# Side-chain swaps in a minibinder against a YD repeat-containing protein

The target was a YD repeat-containing protein from Pseudomonadota, possibly a single domain of it. Its binding site spanned strands and loops, combining a largely hydrophobic surface with a cluster of acidic side chains.

Target sequence: MIDDANTIRRYFTTYSGVKLPFKLVSELEAHEIRNRNTFFQGHFDADGVLLGFQKMVYGEVELEHKYTYDADGQLKQAEITDADGEMTSVIIG

Starting minibinder, 67 residues: DNKIKLSKGKRRIMLQYLRQMIIRMKREGISNEEIFEILLQYLRDMNIDTDTFEHKIIVILAILDNQ

Structure prediction before any mutation:
């Protein structure tokens, strides 16, 4: 669960690469998302680590990732929910 | 506008095909980045909307890398 009290929300147009966690790219200002049908909203901790994101399509959550990291800062688990509500858990290491 | 959107059942069948292609390509030593681009082009050639499958391909690659 992402703790909103300690997180920073940032917006992006897309992601890059073929790895987990996704690298969100082409950051948007909050006012710029009102004219977009598709965008990503990322939730970051105070250190700038991506805790998770939602891909928004026409106001609906199309994809959600939640990330858990180990003590060394390496991705330990990704919990992924798709538009059909199907959940996948990817364990790293 | 001319892109095909697959039903839920057909998306599952397509994912099975994609998974098998990924397994085969990884066995042949093809990189994850190249596999990703090959599969996206495969879907484009079939006029299938790639947005549905893009992130699922990445998840499959991650699963196979960590087995």
């Amino acid at each position: 669960m992402i703790d909103d009290a300690n997180t920073i929300r940032r917006y992006f147009t897309t992601y890059s690469g073929v790895k987990l966690p996704f690298k969100l790219v082409s950051e948007l200002e909050a006012h710029e998302i009102r004219n977009r049908n598709t965008f990503f909203q990322g939730h970051f901790d105070a250190d700038g680590v991506l805790l998770g994101f939602q891909k928004m399509v026409y106001g609906e959550v199309e994809l959600e990732h939640k990330y858990t990291y180990d003590a060394d800062g390496q991705l330990k688990q990704a919990e992924i929910t798709d538009a059909d509500g199907e959940m996948t858990s990817v364990i790293i290491g | 506008d001319n892109k095909i959107k697959l039903s839920k059942g057909k998306r599952r069948i397509m994912l099975q095909y994609l998974r098998q292609m990924i397994i085969r390509m990884k066995r042949e030593g093809i990189s994850n980045e190249e596999i990703f681009e090959i599969l996206l082009q495969y879907l484009r050639d079939m006029n299938i909307d790639t947005d549905t499958f893009e992130h699922k391909i990445i998840v499959i690659l991650a699963i196979l890398d960590n087995q």

In the starting model, binder helix 3 lay along the hydrophobic surface, from target Tyr15 and Phe22 to target Val90 and Ile92, while helix 2 touched target Val18. The binder's Lys8, Arg11, Arg12 and Lys56 faced the target's acidic Asp82, Asp84 and Glu86. All structures and binding outcomes here were predicted by computation, and none came from an experiment.

1. The first variant had phenylalanine in place of His55 in binder helix 3, and was predicted to destabilize the complex severely. Histidine had rested against target Phe22 and Leu63, but the variant could not be placed reliably on the target. The position may need the smaller size or the polarity of the histidine ring.

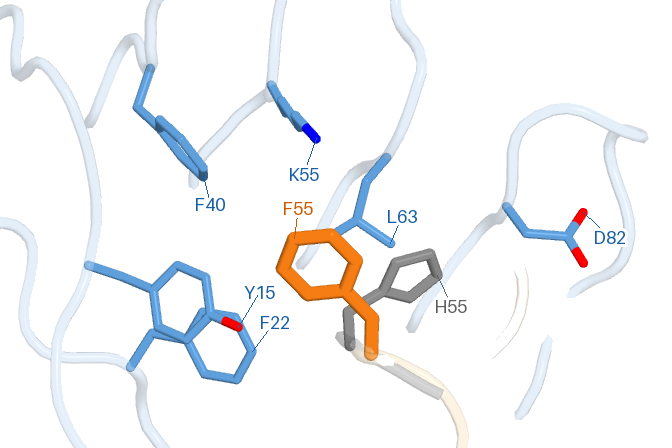
Phenylalanine (orange) in place of binder His55 (gray), with target residues including Tyr15, Phe22 and Leu63 in blue. These views use one predicted model apiece and draw its polar contacts as dashes; the text follows the consensus of the predictions, so the two can differ.

2. With phenylalanine in place of Glu54 and arginine in place of Lys56, predicted affinity decreased sharply from that of the starting design. In helix 3, Glu54 had lain against target Tyr15 and hydrogen-bonded to it, while Lys56 had formed a salt bridge with target Asp82. No dependable bound structure emerged, and either swap could have been responsible.

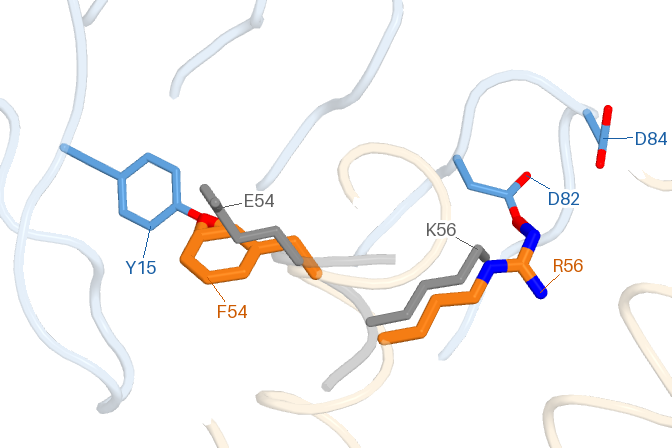
Phenylalanine in place of binder Glu54 and arginine in place of Lys56, near target Tyr15, Asp82 and Asp84.

3. Glutamate in place of Asp49, in a binder loop, was computed to be unfavorable. The swap kept the charge and lengthened the side chain by one carbon. Neither residue made lasting contact with the target, so the interface offered no explanation.

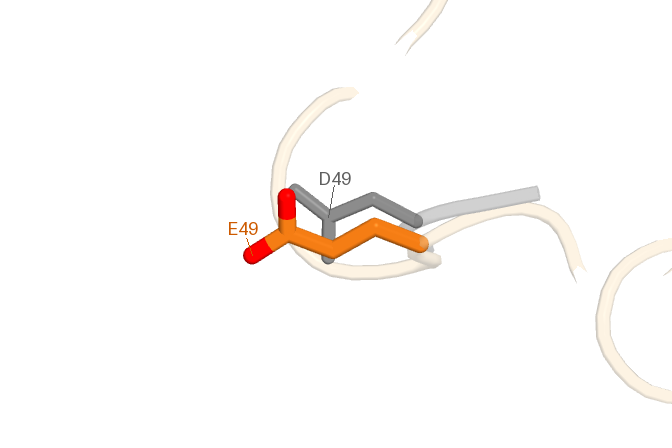
Glutamate in place of binder Asp49, with no target residue near enough to show.

4. A variant with aspartate in place of Asn32 in helix 2 and arginine in place of Ile63 in helix 3 was expected to be a weaker binder. Asn32 had only grazed target Val18, whereas aspartate formed a salt bridge with target Lys19. Arginine kept isoleucine's contact with target Val90, reached target Thr88 and hydrogen-bonded to the backbone of target Ser89. The added contacts did not account for the loss, although stripping water from charged groups can cost more than their new interactions return.

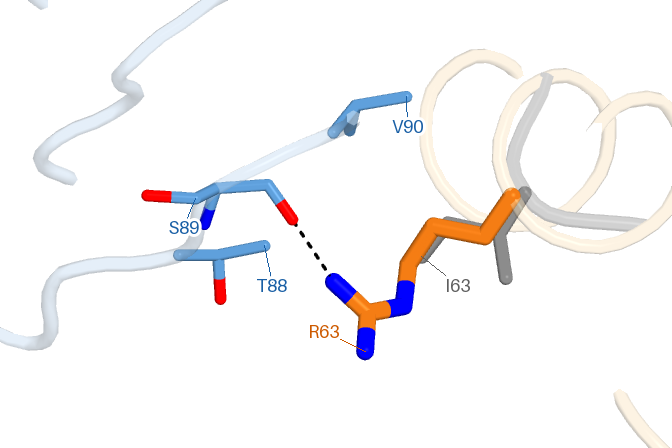
Arginine in place of binder Ile63, beside target Thr88, Ser89 and Val90.

5. Valine in place of Ile63 was predicted to weaken binding. Both branched side chains sat against target Val90, so the contacts did not reveal why. Valine's lower preference for helices may have contributed.

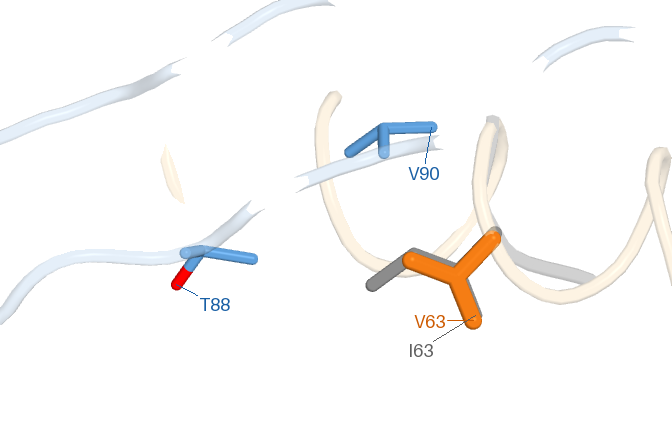
Valine in place of binder Ile63, beside target Thr88 and Val90.

6. Lysine in place of Arg11, together with methionine in place of Glu54, decreased predicted affinity. In helix 1, lysine did not maintain arginine's salt bridge to target Asp84. Methionine merely brushed target Tyr15, without glutamate's hydrogen bond. Each position thus lost a polar interaction, and their costs could not be separated.

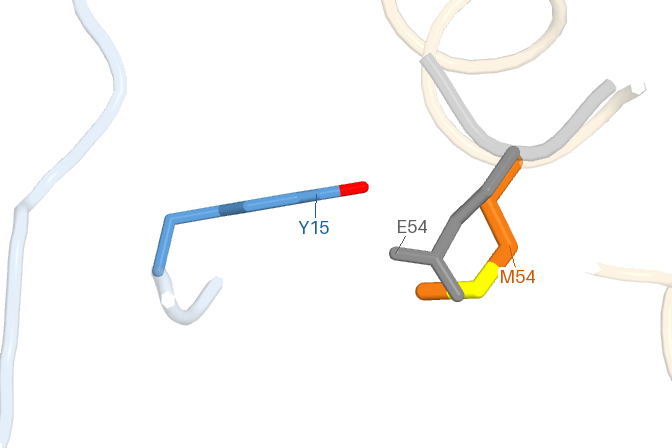
Methionine in place of binder Glu54, next to target Tyr15.

7. Glutamate in place of Phe36 and glutamine in place of Glu54 were together computed to be highly unfavorable. Phe36 in helix 2 had covered target Val18, and Glu54 had engaged target Tyr15, but the variant had no trustworthy binding geometry. A charge facing a hydrophobic valine was a plausible cause, though this pair did not isolate it.

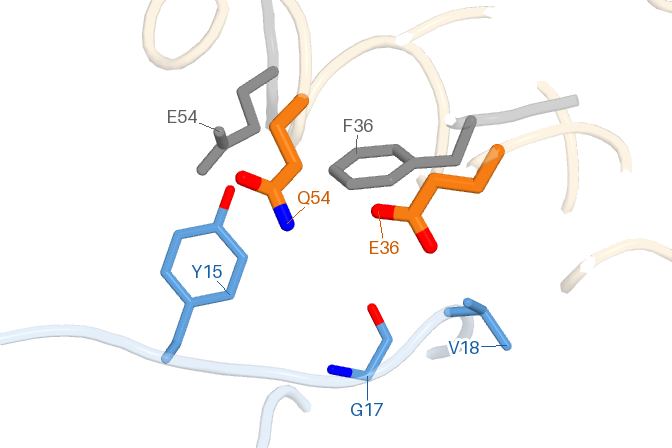
Glutamate in place of binder Phe36 and glutamine in place of Glu54, with target Tyr15, Gly17 and Val18.

8. Combining lysine in place of Arg11 with tyrosine in place of Asn66 was predicted to destabilize the complex. This time lysine retained the salt bridge to target Asp84. At the end of helix 3, tyrosine kept asparagine's contact with target Ile92 and added a hydrogen bond to the backbone of target Leu20, while binder Asn32 settled against target Val18. These contacts left the decline unexplained.

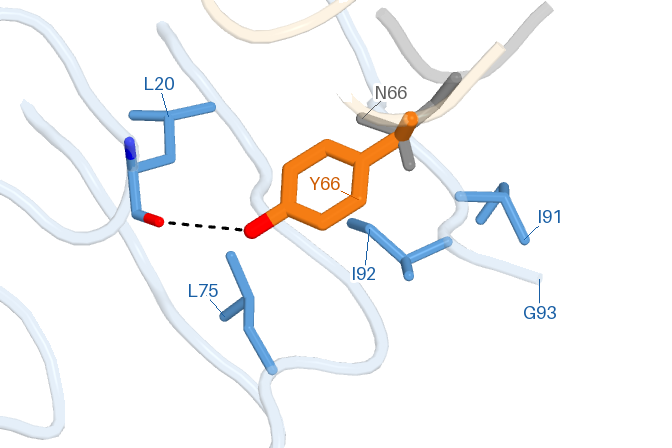
Tyrosine in place of binder Asn66, with target residues including Leu20, Ile92 and Gly93.

9. Glutamine in place of Glu54 and glutamine in place of Ile63 were together predicted to strengthen binding. Gln54 preserved both the hydrogen bond and the packing with target Tyr15. Gln63 only skimmed target Thr88, Ser89 and Val90, where isoleucine had leaned on Val90. A neutral amide may be cheaper than a carboxylate to shield from water beside the tyrosine, but this variant alone could not assign credit. It became the best design so far, and both swaps were carried forward.

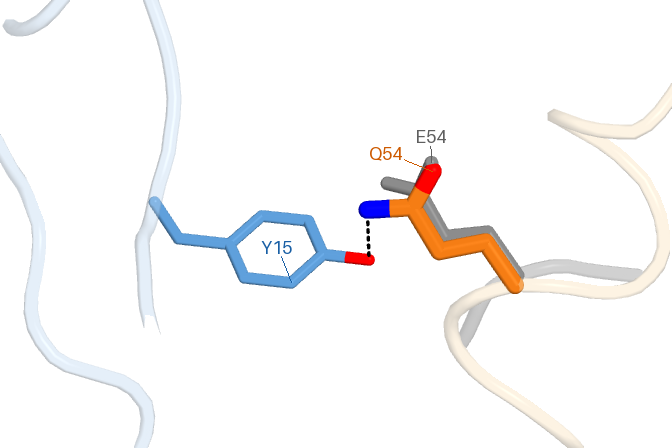
Glutamine in place of binder Glu54, next to target Tyr15.

10. On that new background, a variant with methionine in place of Arg11 and isoleucine in place of Asn66 was expected to be a much weaker binder. Arg11 had paired with target Asp84. In the best design so far, Asn66 both touched target Ile92 and hydrogen-bonded to the backbone of target Gly93. The variant's position on the target was uncertain, perhaps because neither hydrophobic side chain could replace those polar interactions.

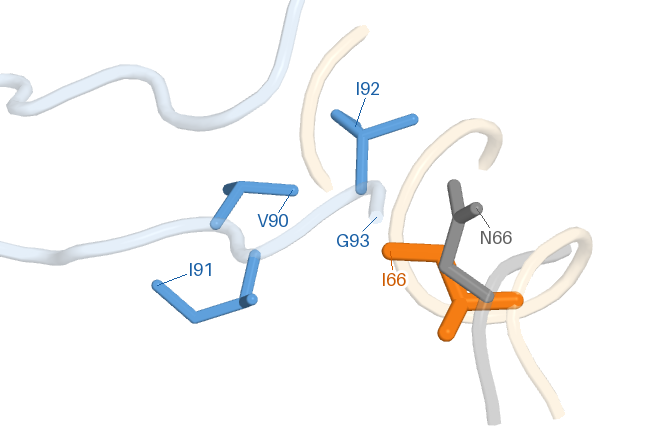
Isoleucine in place of binder Asn66, near target Val90, Ile91, Ile92 and Gly93.

11. With histidine in place of Asn66 as the only swap, predicted affinity decreased. Histidine stayed against target Ile92 but lacked the hydrogen bond to target Gly93. This suggested that asparagine's short amide suited the backbone there better than a ring, even a polar one.

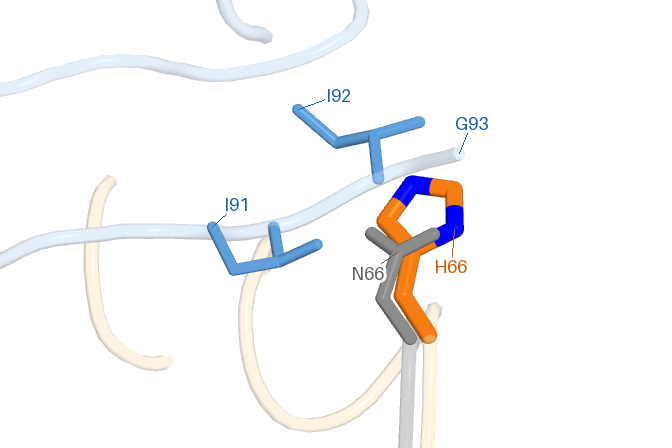
Histidine in place of binder Asn66, near target Ile91, Ile92 and Gly93.

12. Leucine in place of Ile58, paired with serine in place of Asn66, was computed to be unfavorable. Ile58 in helix 3 had nestled among target Tyr15, Val18, Lys19 and Phe22, and leucine no longer reached Lys19. Serine gave up asparagine's contacts and only grazed target Val90 and Ile91. Elsewhere, binder Gln54 lost target Tyr15 and binder Lys8 lost target Asp84. Binder Asn32 gained contact with target Val18, and binder His55 with target His65 and Asp82. Such scattered changes suggested that the binder had shifted on the site.

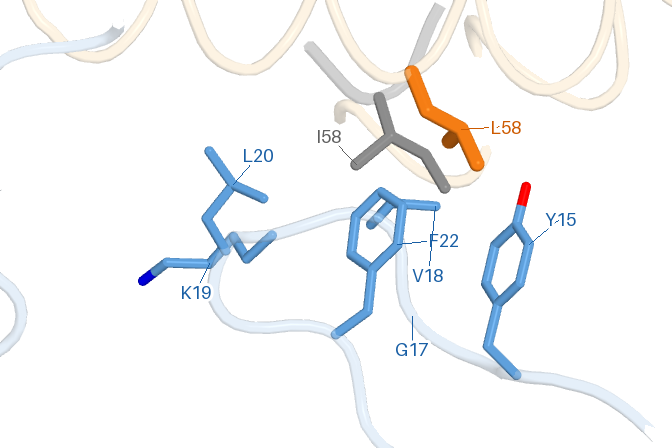
Leucine in place of binder Ile58, among target residues including Tyr15, Val18, Lys19 and Phe22.

13. Aspartate in place of Lys8 in helix 1 was predicted to weaken binding greatly. Lysine had lain against target Asp84, and the swap put a negative charge close to that carboxylate. Repulsion from the acidic cluster was the likely cause.

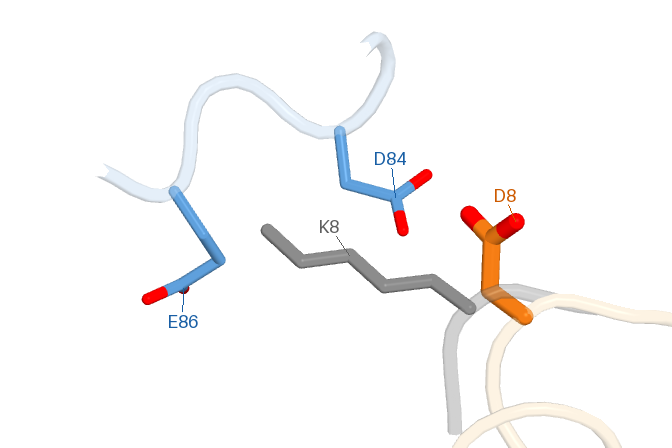
Aspartate in place of binder Lys8, facing target Asp84 and Glu86.

14. Asparagine in place of Lys8, with phenylalanine in place of His55, brought a large decrease in predicted affinity. The original residues had contacted target Asp84 and target Phe22 and Leu63, respectively, and no reliable complex was obtained after the swaps. Phenylalanine alone had done similar damage in the first variant, so little could be concluded about asparagine.

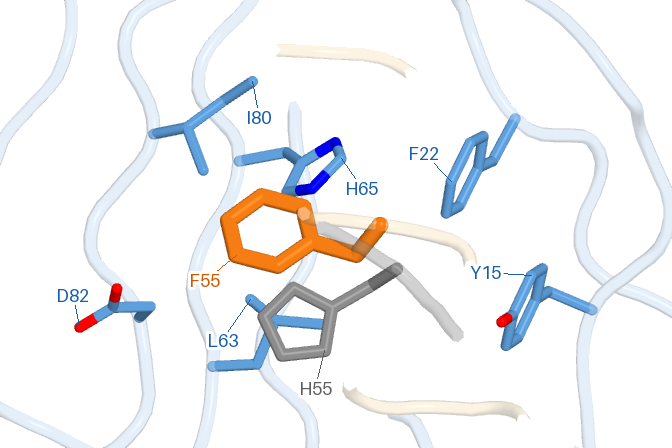
Phenylalanine in place of binder His55, with target residues including Phe22, Leu63, His65 and Asp82.

15. Restoring isoleucine in place of Gln63 left predicted affinity essentially unchanged. Isoleucine again packed against target Val90, where glutamine had made only glancing contact. Because the two performed alike, the gain in variant 9 most likely came from Gln54. The best design so far kept Gln63.

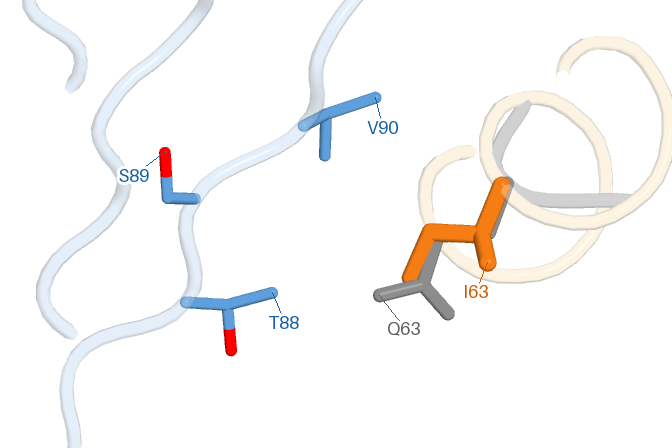
Isoleucine in place of binder Gln63, beside target Thr88, Ser89 and Val90.

16. Aspartate in place of Gln54 and tryptophan in place of Asn66 were jointly predicted to destabilize the complex. The shorter, charged aspartate still hydrogen-bonded to target Tyr15 but no longer packed against it. Tryptophan spread over target Leu20, Val90 and Ile92 without the hydrogen bond to target Gly93. The broader hydrophobic contact apparently did not repay what was lost.

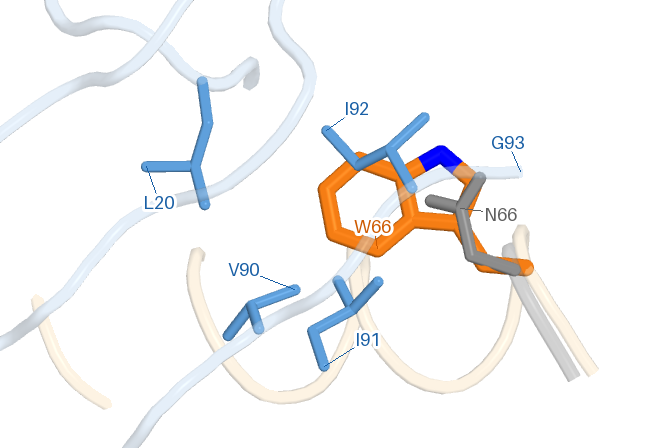
Tryptophan in place of binder Asn66, with target residues including Leu20, Val90 and Ile92.

17. A variant carrying aspartate in place of Arg11 and tyrosine in place of Asn66 was expected to be a far weaker binder. Aspartate lost the salt bridge to target Asp84 and found no stable partner. Tyrosine touched target Ile92 but made no hydrogen bond to target Gly93. Variant 8, with the same tyrosine and a positive residue 11, had suffered less, which pointed to the charge reversal, although the backgrounds differed.

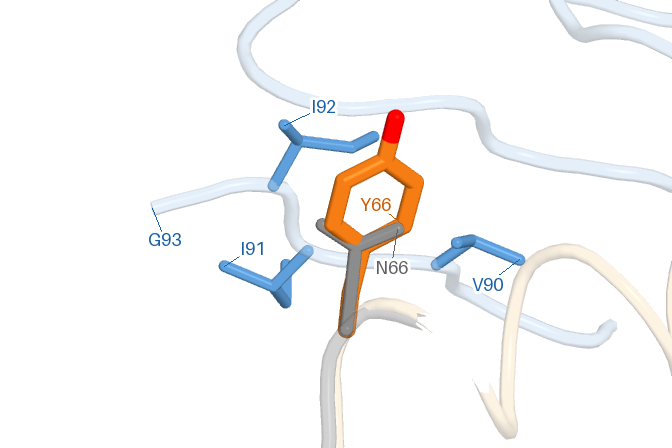
Tyrosine in place of binder Asn66, near target Val90, Ile91, Ile92 and Gly93.

18. Arginine in place of Lys8 was computed to be roughly neutral. It kept the contact with target Asp84 and added a salt bridge to target Glu86, already the partner of binder Arg12. Either positive side chain seemed adequate here, and Lys8 was retained.

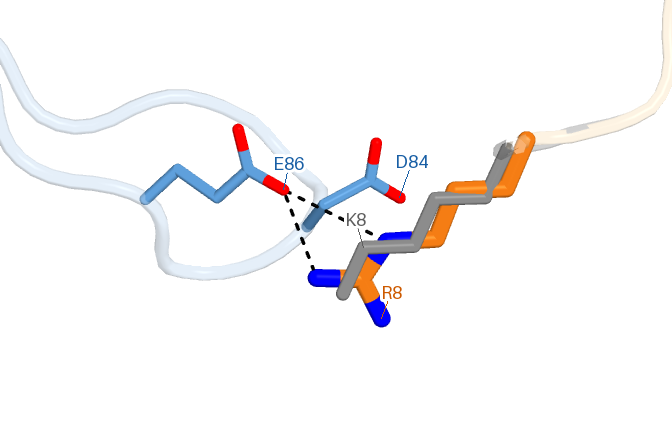
Arginine in place of binder Lys8, facing target Asp84 and Glu86.

19. With phenylalanine in place of Leu61 in helix 3, predicted affinity increased. Leucine had made no persistent contact with the target, whereas the larger ring reached target Val18. It probably extended the cover that binder Glu33, Phe36 and Ile58 already gave this hydrophobic loop residue. The swap was kept.

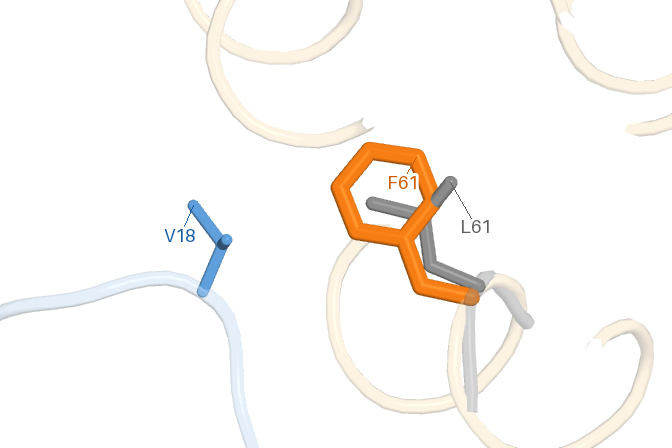
Phenylalanine in place of binder Leu61, next to target Val18.

The best design overall was variant 19, with glutamine in place of Glu54, phenylalanine in place of Leu61 and glutamine in place of Ile63. It was expected to be a much stronger binder than the starting design, and its interface was modelled with confidence.

Final sequence: DNKIKLSKGKRRIMLQYLRQMIIRMKREGISNEEIFEILLQYLRDMNIDTDTFQHKIIVIFAQLDNQ

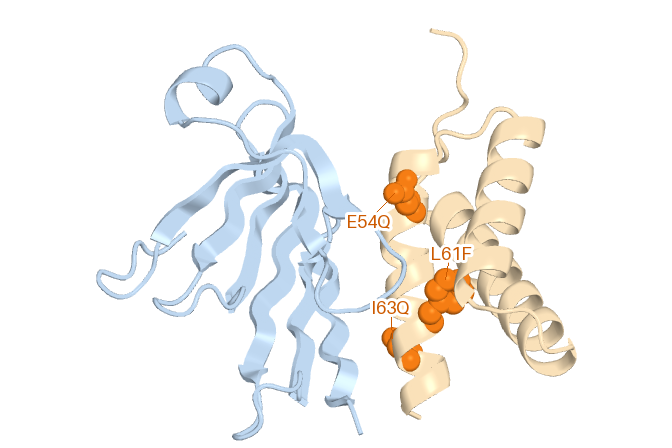
The final complex, with the target in pale blue, the binder in pale orange and the changed side chains as orange spheres.

For this target, the predictions favored a helix laying nonpolar side chains along the site: binder Ile58 among target Tyr15, Val18, Lys19 and Phe22, Val59 on target Ile80, and Ala62 on target Leu20. They also favored aromatic rings at binder positions 36 and 61 around target Val18. Several binder positions did best with polar residues: a neutral glutamine at 54 against target Tyr15, histidine at 55 against target Phe22 and Leu63, and asparagine at 66 reaching the backbone of target Gly93. Binder position 63 accepted glutamine or isoleucine about equally.

Opposite the acidic cluster, the predictions favored positive binder residues: lysine or arginine at 8 and arginine at 11 by target Asp84, with Arg12 and Lys56 paired to target Glu86 and Asp82. They argued most clearly against a negative charge facing that cluster and against phenylalanine at binder position 55. Valine at 63, glutamate at 49 and every variant that replaced Asn66 were also disfavored, in some cases despite added contacts.